Student: The target is the Ig-like V-type domain of pig Nectin-1: QVVQVNDSMYGFIGTDVVLHCSFANPLPGVKITQVTWQKATNGSKQNVAIYNPAMGVSVLAPYRERVEFLRPSFTDGTIRLSRLELEDEGVYICEFATFPAGNRESQLNLT

The starting antibody Fv, numbered sequentially along each chain, is: VH: EVQLVESGGGLVQPGGSLRLSCAASGYTFTDFPMHWVRQAPGKGLEWIGGIDPEYGSTIFSPKFKGRFTISADTSKNTAYLQMNSLRAEDTAVYYCARGVGYFGFNYWGQGTLVTVSS VL: DIQMTQSPSSLSASVGDRVTITCRASSSNSKARYHWYQQKPGKAPKLLIYSATNLASGVPSRFSGSRSGTDFTLTISSLQPEDFATYYCQQEDTYSTFGQGTKVEIK

Predicted structure:
């Protein structure tokens, strides 16, 4: 059971980029309860977008209007980040919350 | 409106057994894990374990393995905490709480008191 | 098996004071989530902050949370009479662990 993301990638200001994320080989009896994208900056993490059964899709304010889940599901967390800005550079983390096994995550760099 | 209601607390002698119930309403019971948390008088919160009602999968704090079991009945929208071999130190208010992924426990029942005394 | 250490164990404050409560996780864990709860006597805990910094639904904006490494802070910017309570931090991962609590009392 692993979170699969695309390799580190480059984007050009003003263009769109797709950040792939999927949960591979889910086992029977493991419930995926939430998919979260976060951006890391020097020891802190900020939520970007969340998908869960209580909230559906929630995109947080700095990314509202520019981030969307392409095929929202509990096994596919792929998002599009539109109209790239210089401040979008950084490490992005895709996390699947699971029960009882706990969280699984993977990360990529966007430059 | 989401509601969680615990029941089944009471006075029990050391070595005895008791089953607590957590009746859930206002949401799809099988969509969310359910957790049990206790609080001894004047003490802090202590997580016991949780269950996914959809699959019956459970997890326990290492402190509680062996004496407590958690189950659920999806036909009654109810989770259970079975407590065996009770000791005085198990005296506490027992809460059930619903977790949404890792948003924390956003709904709690009112608690049910268990007193273990000779 | 993460230990969550809260400080202080208790504090006295006046209405209008800025109150800061800290919680330290025993080890760094990038997978875990960190939450704060308020509990008044005789009542169940109430979620205040989820995932270190996000305000739960219906919680006043005077509450805020922050994180620096394994240190987590709950701040009440201007203490109100209804805020006198006990506050708990929680780490949630495979297991869940609560801090021991911080009682905020009237000075």
């Amino acid at each position: 059971q692993v979170v699969q993301v695309n390799d580190s990638m480059y984007g050009f200001i003003g263009t769109d980029v797709v950040l792939h994320c999927s949960f591979a080989n889910p086992l029977p009896g493991v419930k995926i309860t939430q998919v979260t994208w976060q951006k890391a900056t020097n020891g802190s993490k900020q939520n970007v977008a969340i998908y869960n059964p209580a909230m559906g899709v929630s995109v947080l304010a700095p990314y509202r209007e520019r981030v969307e889940f392409l095929r929202p599901s509990f096994t596919d967390g792929t998002i599009r980040l539109s109209r790239l800005e210089l401040e979008d550079e950084g490490v992005y983390i895709c996390e699947f919350a699971t029960f009882p096994a706990g969280n699984r995550e993977s990360q990529l760099n966007l430059t | 409106e989401v509601q969680l209601v615990e029941s089944g607390g009471g006075l029990v002698q050391p070595g005895g057994s008791l089953r607590l119930s957590c009746a859930a309403s206002g949401y799809t019971f099988t969509d969310f894990p359910m957790h049990w948390v206790r609080q001894a008088p004047g003490k802090g919160l202590e997580w016991i374990g949780g269950i996914d009602p959809e699959y019956g999968s459970t997890i326990f704090s290492p402190k509680f393995k062996g004496r407590f079991t958690i189950s659920a009945d999806t036909s009654k929208n109810t989770a259970y905490l079975q407590m065996n071999s009770l000791r005085a130190e198990d005296t506490a208010v027992y809460y059930c709480a619903r977790g949404v992924g890792y948003f924390g426990f956003n709904y709690w029942g009112q608690g049910t008191l268990v007193t273990v005394s000779s | 098996d993460i230990q969550m250490t809260q400080s202080p164990s208790s504090l006295s404050a006046s209405v209008g004071d800025r109150v800061t409560i800290t919680c330290r996780a025993s080890s760094s864990n990038s997978k875990a989530r960190y939450h704060w709860y308020q509990q008044k006597p005789g009542k169940a805990p109430k979620l205040l902050i989820y995932s270190a910094t996000n305000l739960a639904s219906g919680v006043p904006s005077r509450f805020s949370g922050s994180r620096s490494g394994t240190d987590f802070t709950l701040t009440i910017s201007s203490l109100q009479p209804e805020d006198f309570a006990t506050y708990y931090c929680q780490q949630e991962d495979t297991y869940s662990t609560f801090g021991q609590g911080t009682k905020v009392e009237i000075k």

Tutor: Every structure and outcome here comes from prediction, and none from measurement.

Student: True or false: with VH S57N and Y102F, the binder is predicted to bind less well than the starting design.

Tutor: True, and no reliable pose emerges. VH Ser57 originally hydrogen-bonds to the target's Gly29 backbone and rests against its Pro100, while VH Tyr102 only grazes the target. Either swap could be responsible, so the start remains our working design.

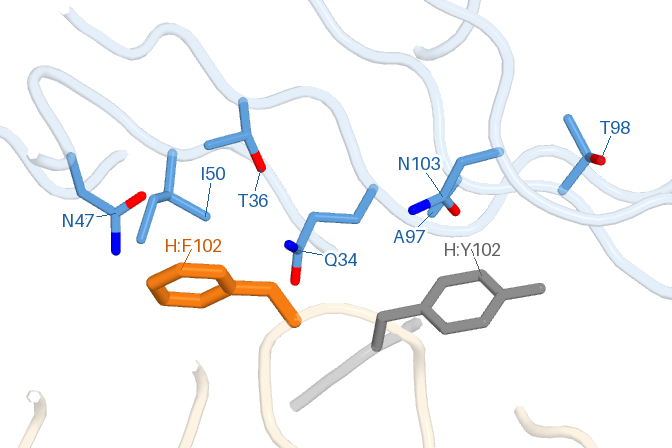
VH Y102F, laid onto the earlier design's pose, is shown near target Gln34, Ala97 and Asn103, with the old side chain gray, the new one orange and target residues blue. In every panel, a dashed line is a polar contact in that particular model; only those that persist from model to model count as bonds in the text.

Student: Does VH F32Y enhance predicted binding?

Tutor: No, it reduces it, leaving the pose uncertain. VH Phe32 lies against target Pro53 and Ala54, and this small nonpolar patch may have no room or partner for an added hydroxyl.

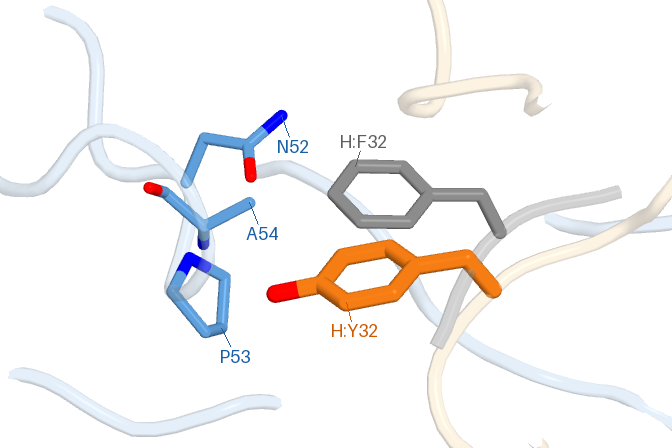
VH F32Y is shown with target Asn52, Pro53 and Ala54.

Student: Might VH F32Y with VL Y50K be expected to bind more poorly?

Tutor: Yes, poorer binding is expected, again without a dependable pose. VL Tyr50 is a framework residue with no consistent target contact. F32Y is unfavorable alone, and the lysine does not rescue it.

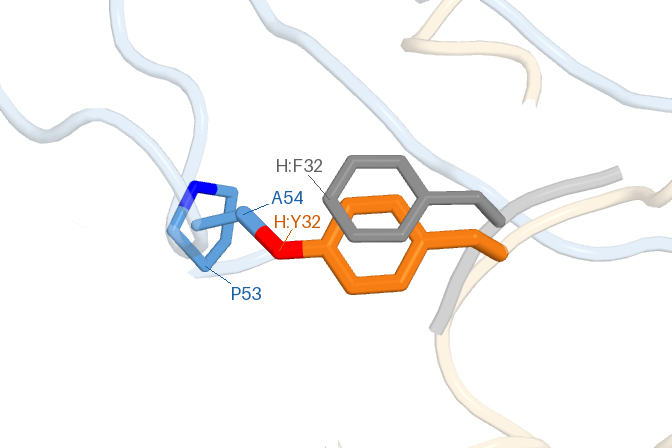
VH F32Y is shown with target Pro53 and Ala54.

Student: True or false: VH G50D with Y102H weakens predicted binding.

Tutor: True, and the binder has no clear placement. VH Gly50 just brushes target Phe99, so aspartate might put a charge beside a hydrophobic ring. Its effect cannot be separated from the histidine's.

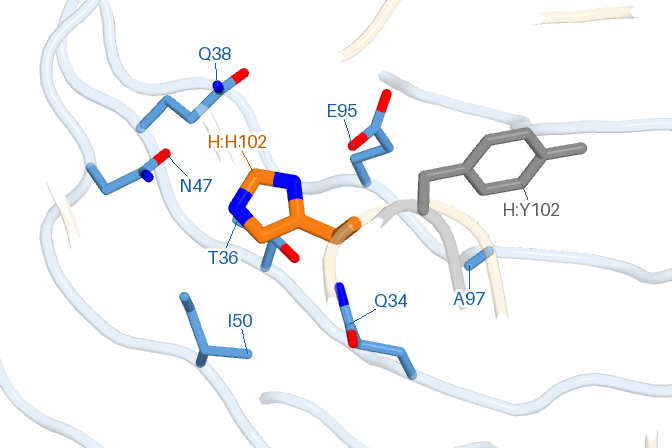
VH Y102H is shown with target residues including Gln34, Glu95 and Ala97.

Student: Does VH S57M with G101T improve modelled binding?

Tutor: No, it worsens it, and no trustworthy pose results. Methionine lacks the hydroxyl that VH Ser57 can offer the target's Gly29 backbone. VH Gly101 has no stable contact, but threonine could restrict CDR-H3's shape. Either may matter.

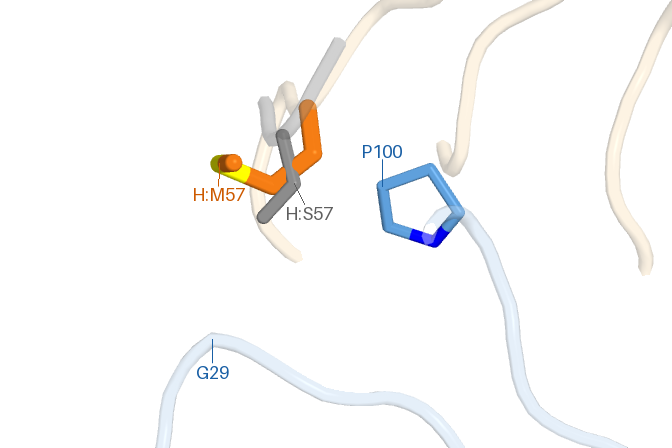
VH S57M is shown with target Gly29 and Pro100.

Student: Might VH F103Y be expected to bind less well?

Tutor: Yes, it should, and its pose is unresolved. VH Phe103 sits against target Gln34, Ile50, Asn52 and Met55. I infer that this partly hydrophobic surface does not welcome extra length or polarity.

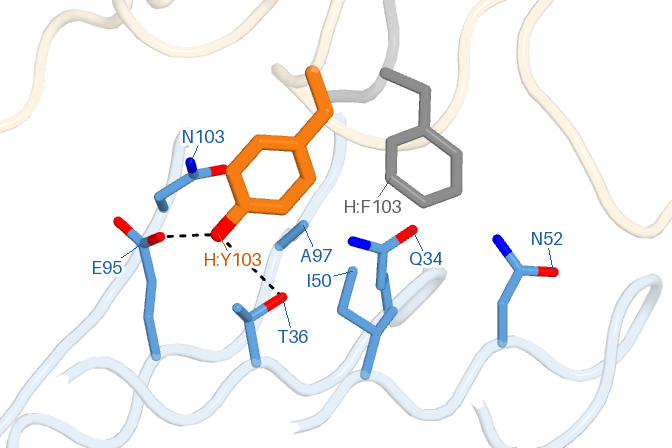
VH F103Y is shown with target residues including Gln34, Ile50 and Asn52.

Student: True or false: with VH P33K and I51M, predicted binding falls below the working design's.

Tutor: True, and there is no convincing pose. VH Pro33 nestles against target Thr33 and Phe99, whereas VH Ile51 hardly reaches Phe99. Trading a compact ring for a long, charged chain is a plausible cause, though it is not tested alone.

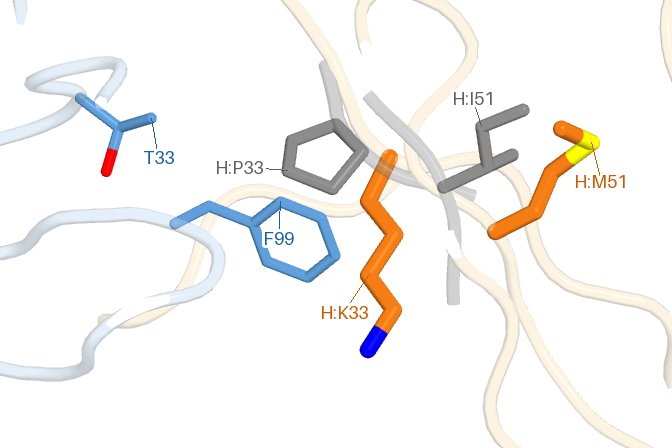
VH P33K and I51M are shown with target Thr33 and Phe99.

Student: Does VH G50V with S57R enhance computed binding?

Tutor: No, it reduces it, with no settled pose. Both swaps add bulk, at VH 50 near target Phe99 and at VH 57 near target Gly29 and Pro100. Crowding at either place could explain it.

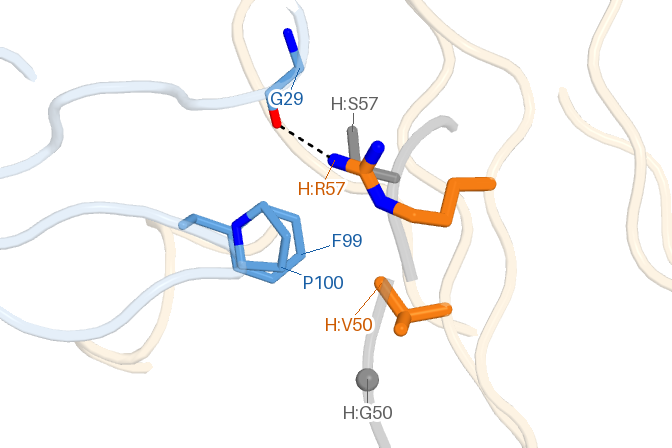
VH S57R and G50V are shown with target Gly29, Phe99 and Pro100.

Student: Might VH Y102F with VL K31S be expected to bind more poorly?

Tutor: No, binding should be similar. VH Phe102 now packs against target Gln34 and Ile50, with a backbone hydrogen bond to Gln34. VL Lys31 leaned on target Glu105; the serine instead meets target Asn103 and bonds to it through the backbone. VH Tyr55 also gains contact with target Lys31. The rearrangement brings no net benefit, so we keep the starting design.

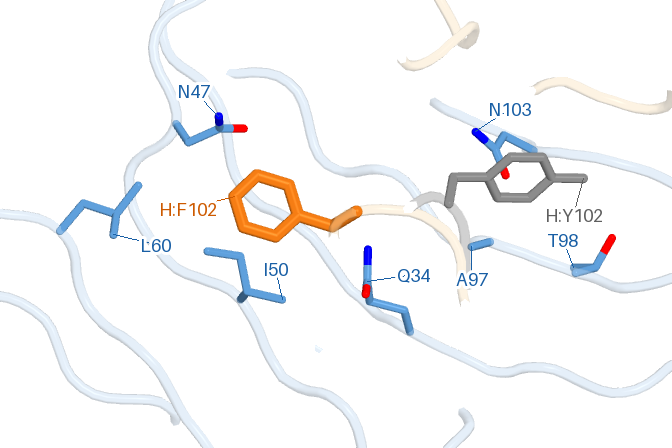
VH Y102F is shown with target residues including Gln34, Ile50 and Asn103.

Student: True or false: VH S57N with VL K31S lowers predicted binding.

Tutor: True, and the pose becomes unreliable. VL K31S and VH Y102F are tolerated together, yet each fares worse paired with S57N. That points toward VH Ser57, whose small size probably suits its bond to the target's Gly29 backbone.

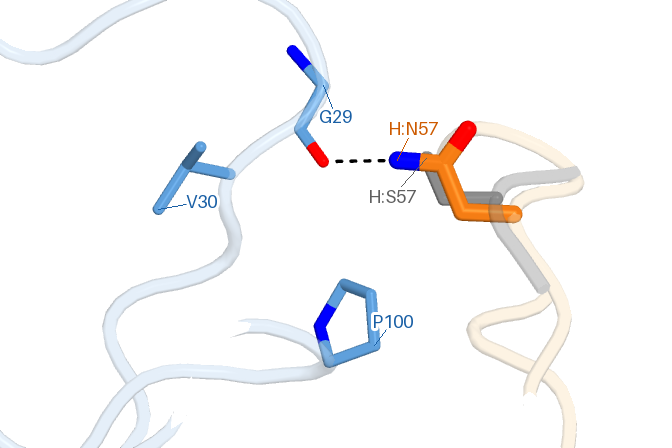
VH S57N is shown with target Gly29, Val30 and Pro100.

Student: Does VH G50V with VL K31S strengthen modelled binding?

Tutor: No, it weakens it, leaving no firm pose. Since K31S can be tolerated, valine is the likelier cause. Every variant replacing VH Gly50 has fared worse, suggesting little room near target Phe99, though each carries a second swap.

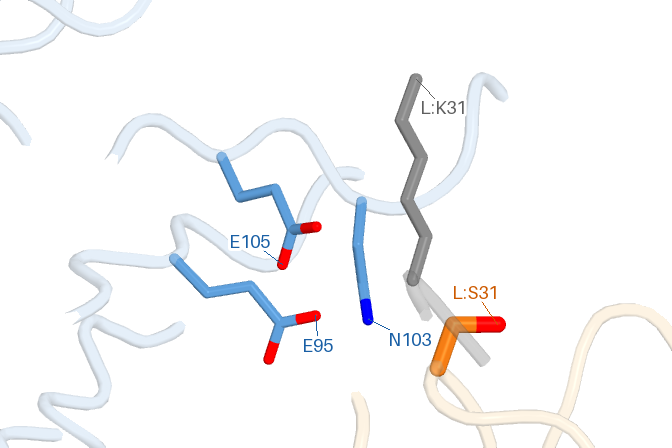
VL K31S is shown with target Glu95, Asn103 and Glu105.

Student: Might VH F103K be expected to bind more poorly?

Tutor: Yes, weaker binding is expected, with no credible pose. Lysine brings a charge to where VH Phe103 meets target Ile50 and Met55, and burying it there would probably be costly.

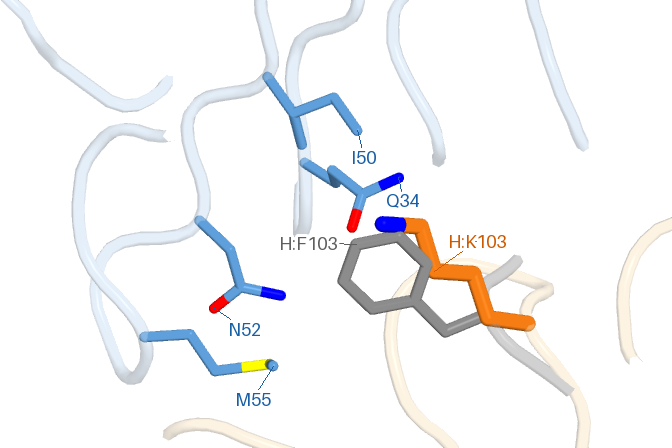
VH F103K is shown with target Gln34, Ile50, Asn52 and Met55.

Student: True or false: with VH E54N and VL T94R, the binder is predicted to bind less well.

Tutor: True, and its placement is uncertain. Asparagine cannot keep VH Glu54's salt bridge to target Lys31. Arginine adds bulk where VL Thr94 skims the target loop from Pro100 to Gly102. Either could hurt.

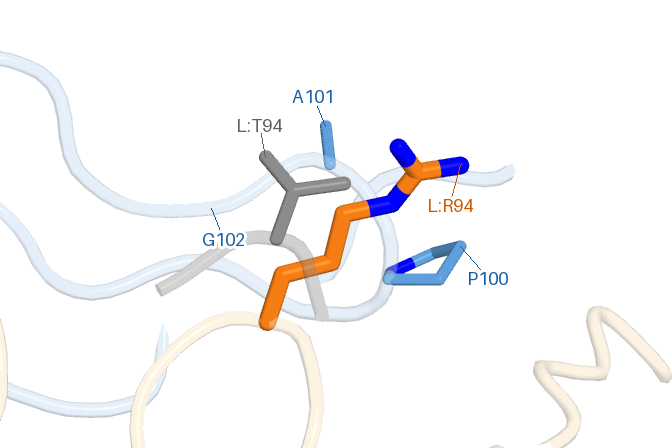
VL T94R is shown with target Pro100, Ala101 and Gly102.

Student: Does VH F103L enhance predicted binding?

Tutor: Yes, greatly, and it becomes the working design. Leucine keeps only target Gln34 among the phenylalanine's partners. Elsewhere, VH Asp31 gains contact with target Pro53, VH Tyr55 with target Lys31, and VH Val100 with target Asn52. A smaller side chain that stays nonpolar, unlike tyrosine or lysine, may let the surrounding loops settle closer.

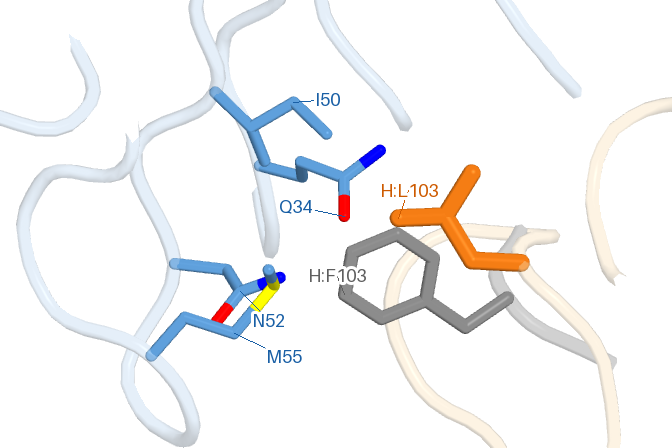
VH F103L is shown with target Gln34, Ile50, Asn52 and Met55.

Student: Might VL R33L with T94G be expected to bind more poorly?

Tutor: Yes, much more poorly, with no dependable pose. In the working design, VL Arg33 forms a salt bridge with target Glu95, and VL Thr94 hydrogen-bonds to the target's Ala101 backbone. The swaps remove both polar groups, so I cannot divide the loss between them.

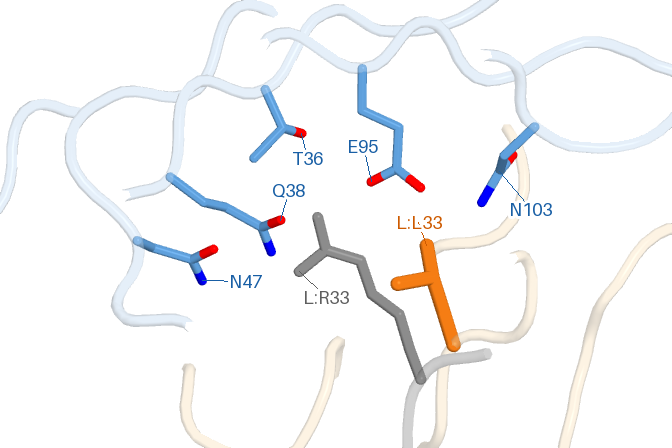
VL R33L is shown with target residues including Asn47, Glu95 and Asn103.

Student: True or false: VH D31W with Y55L is predicted to bind less well than the working design.

Tutor: False, it should bind better, and both swaps carry forward. VH Trp31 meets target Pro53 as the aspartate did, but offers a broad ring that suits proline. VH Tyr55 covered target Gly29, Val30 and Lys31; leucine keeps Gly29, while neighboring VH Glu54 now packs against that lysine. Either change could supply the gain.

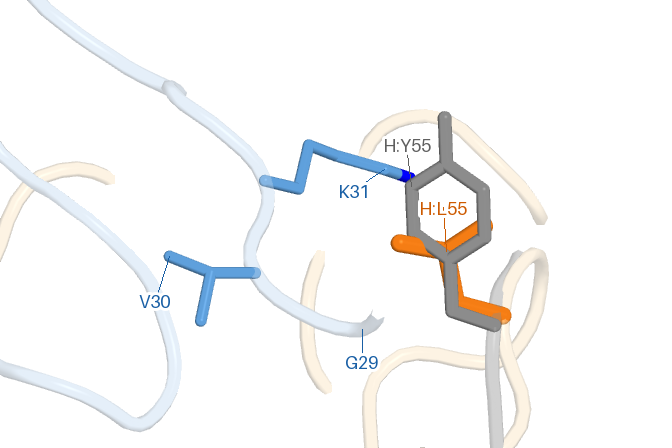
VH Y55L is shown with target Gly29, Val30 and Lys31.

Student: Does VL S30Y with D93N enhance computed binding?

Tutor: No, it is essentially unaltered, so neither swap is kept. VL Tyr30 retains the serine's backbone hydrogen bond to target Lys45 and adds packing against Lys45 and Glu105. VL 93 remains marginal, brushing target Gly102 and now Asn103, and VH Val100 reaches target Thr33. The contacts don't explain why this added packing gains nothing.

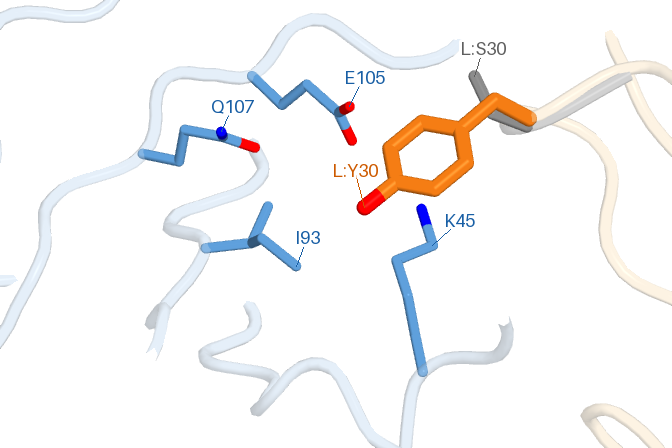
VL S30Y is shown with target Lys45, Ile93, Glu105 and Gln107.

Student: Might VH Y102N with N106D be expected to bind more poorly?

Tutor: No, it should bind better, and both swaps are kept. In the working design, VH Tyr102 lies against target Ala97, Thr98, Gly102 and Asn103, bonding to the backbones of Thr98 and Gly102. Asparagine still touches Ala97 and Asn103, but hydrogen-bonds to target Gln34, Glu95 and Asn103. Its amide, both donor and acceptor, seems suited to that polar cluster.

VH 106 goes from no consistent contact to grazing target Ala54. Elsewhere, VL Ser51 gains a hydrogen bond to target Asn47, and VH Pro33 and Val100 gain packing on target Thr33 and Ala54 respectively, while VH Gly101 loses its backbone bond to target Gln34. Neither swap can take sole credit.

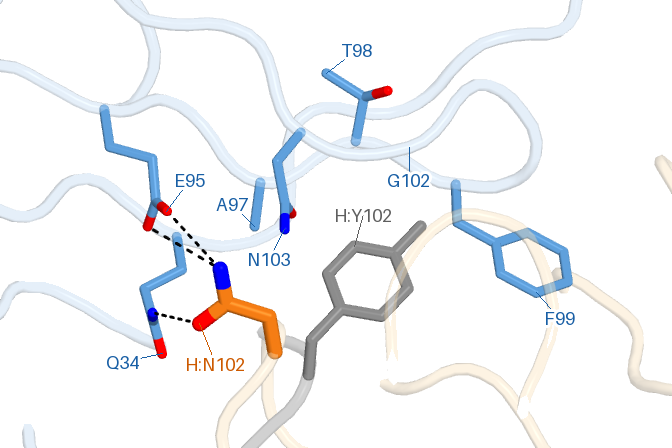
VH Y102N is shown with target residues including Gln34, Glu95, Ala97 and Asn103.

Student: Which design is best overall?

Tutor: That last one, carrying VH D31W, Y55L, Y102N, F103L and N106D. It has a confidently modelled interface and is predicted to bind far better than the start: VH: EVQLVESGGGLVQPGGSLRLSCAASGYTFTWFPMHWVRQAPGKGLEWIGGIDPELGSTIFSPKFKGRFTISADTSKNTAYLQMNSLRAEDTAVYYCARGVGNLGFDYWGQGTLVTVSS VL: DIQMTQSPSSLSASVGDRVTITCRASSSNSKARYHWYQQKPGKAPKLLIYSATNLASGVPSRFSGSRSGTDFTLTISSLQPEDFATYYCQQEDTYSTFGQGTKVEIK

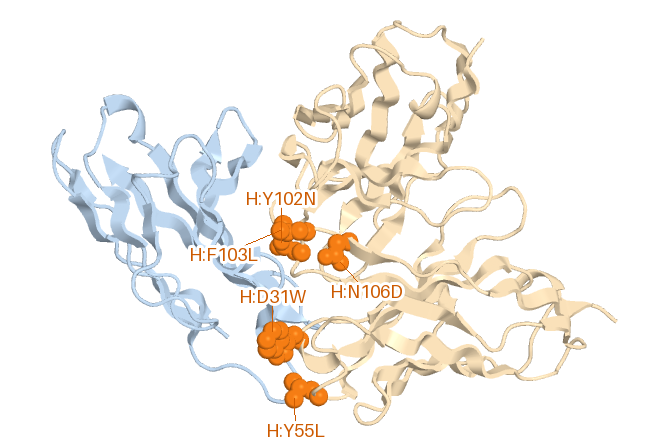
The whole final complex is shown with the target pale blue, the binder pale orange and side chains that differ from the start as orange spheres.

Student: What does this target want from a binder?

Tutor: The predictions favor nonpolar side chains of the right size. The clearest case is leucine at VH 103, against target Gln34 and Ile50. VH Trp31 and Phe32 cover target Pro53, VH Pro33 and Ile59 meet target Phe99, and VH Leu55 rests by target Gly29.

They also favor matched charges and hydrogen bonds. Acidic VH Asp52 and Glu54 pair with target Lys31, and basic VL Arg33 with target Glu95. Small polar residues fit at VH Ser57 and VL Thr94, which bond to target backbone, and at VH Asn102, amid target Gln34, Glu95 and Asn103.

They argue against tyrosine at VH 32, and against tyrosine or lysine at VH 103. Less certainly, since those swaps come in pairs, they discourage enlarging VH Gly50 or Ser57, putting a charge at VH 33, and giving up the salt bridges or VL Thr94's hydrogen bond.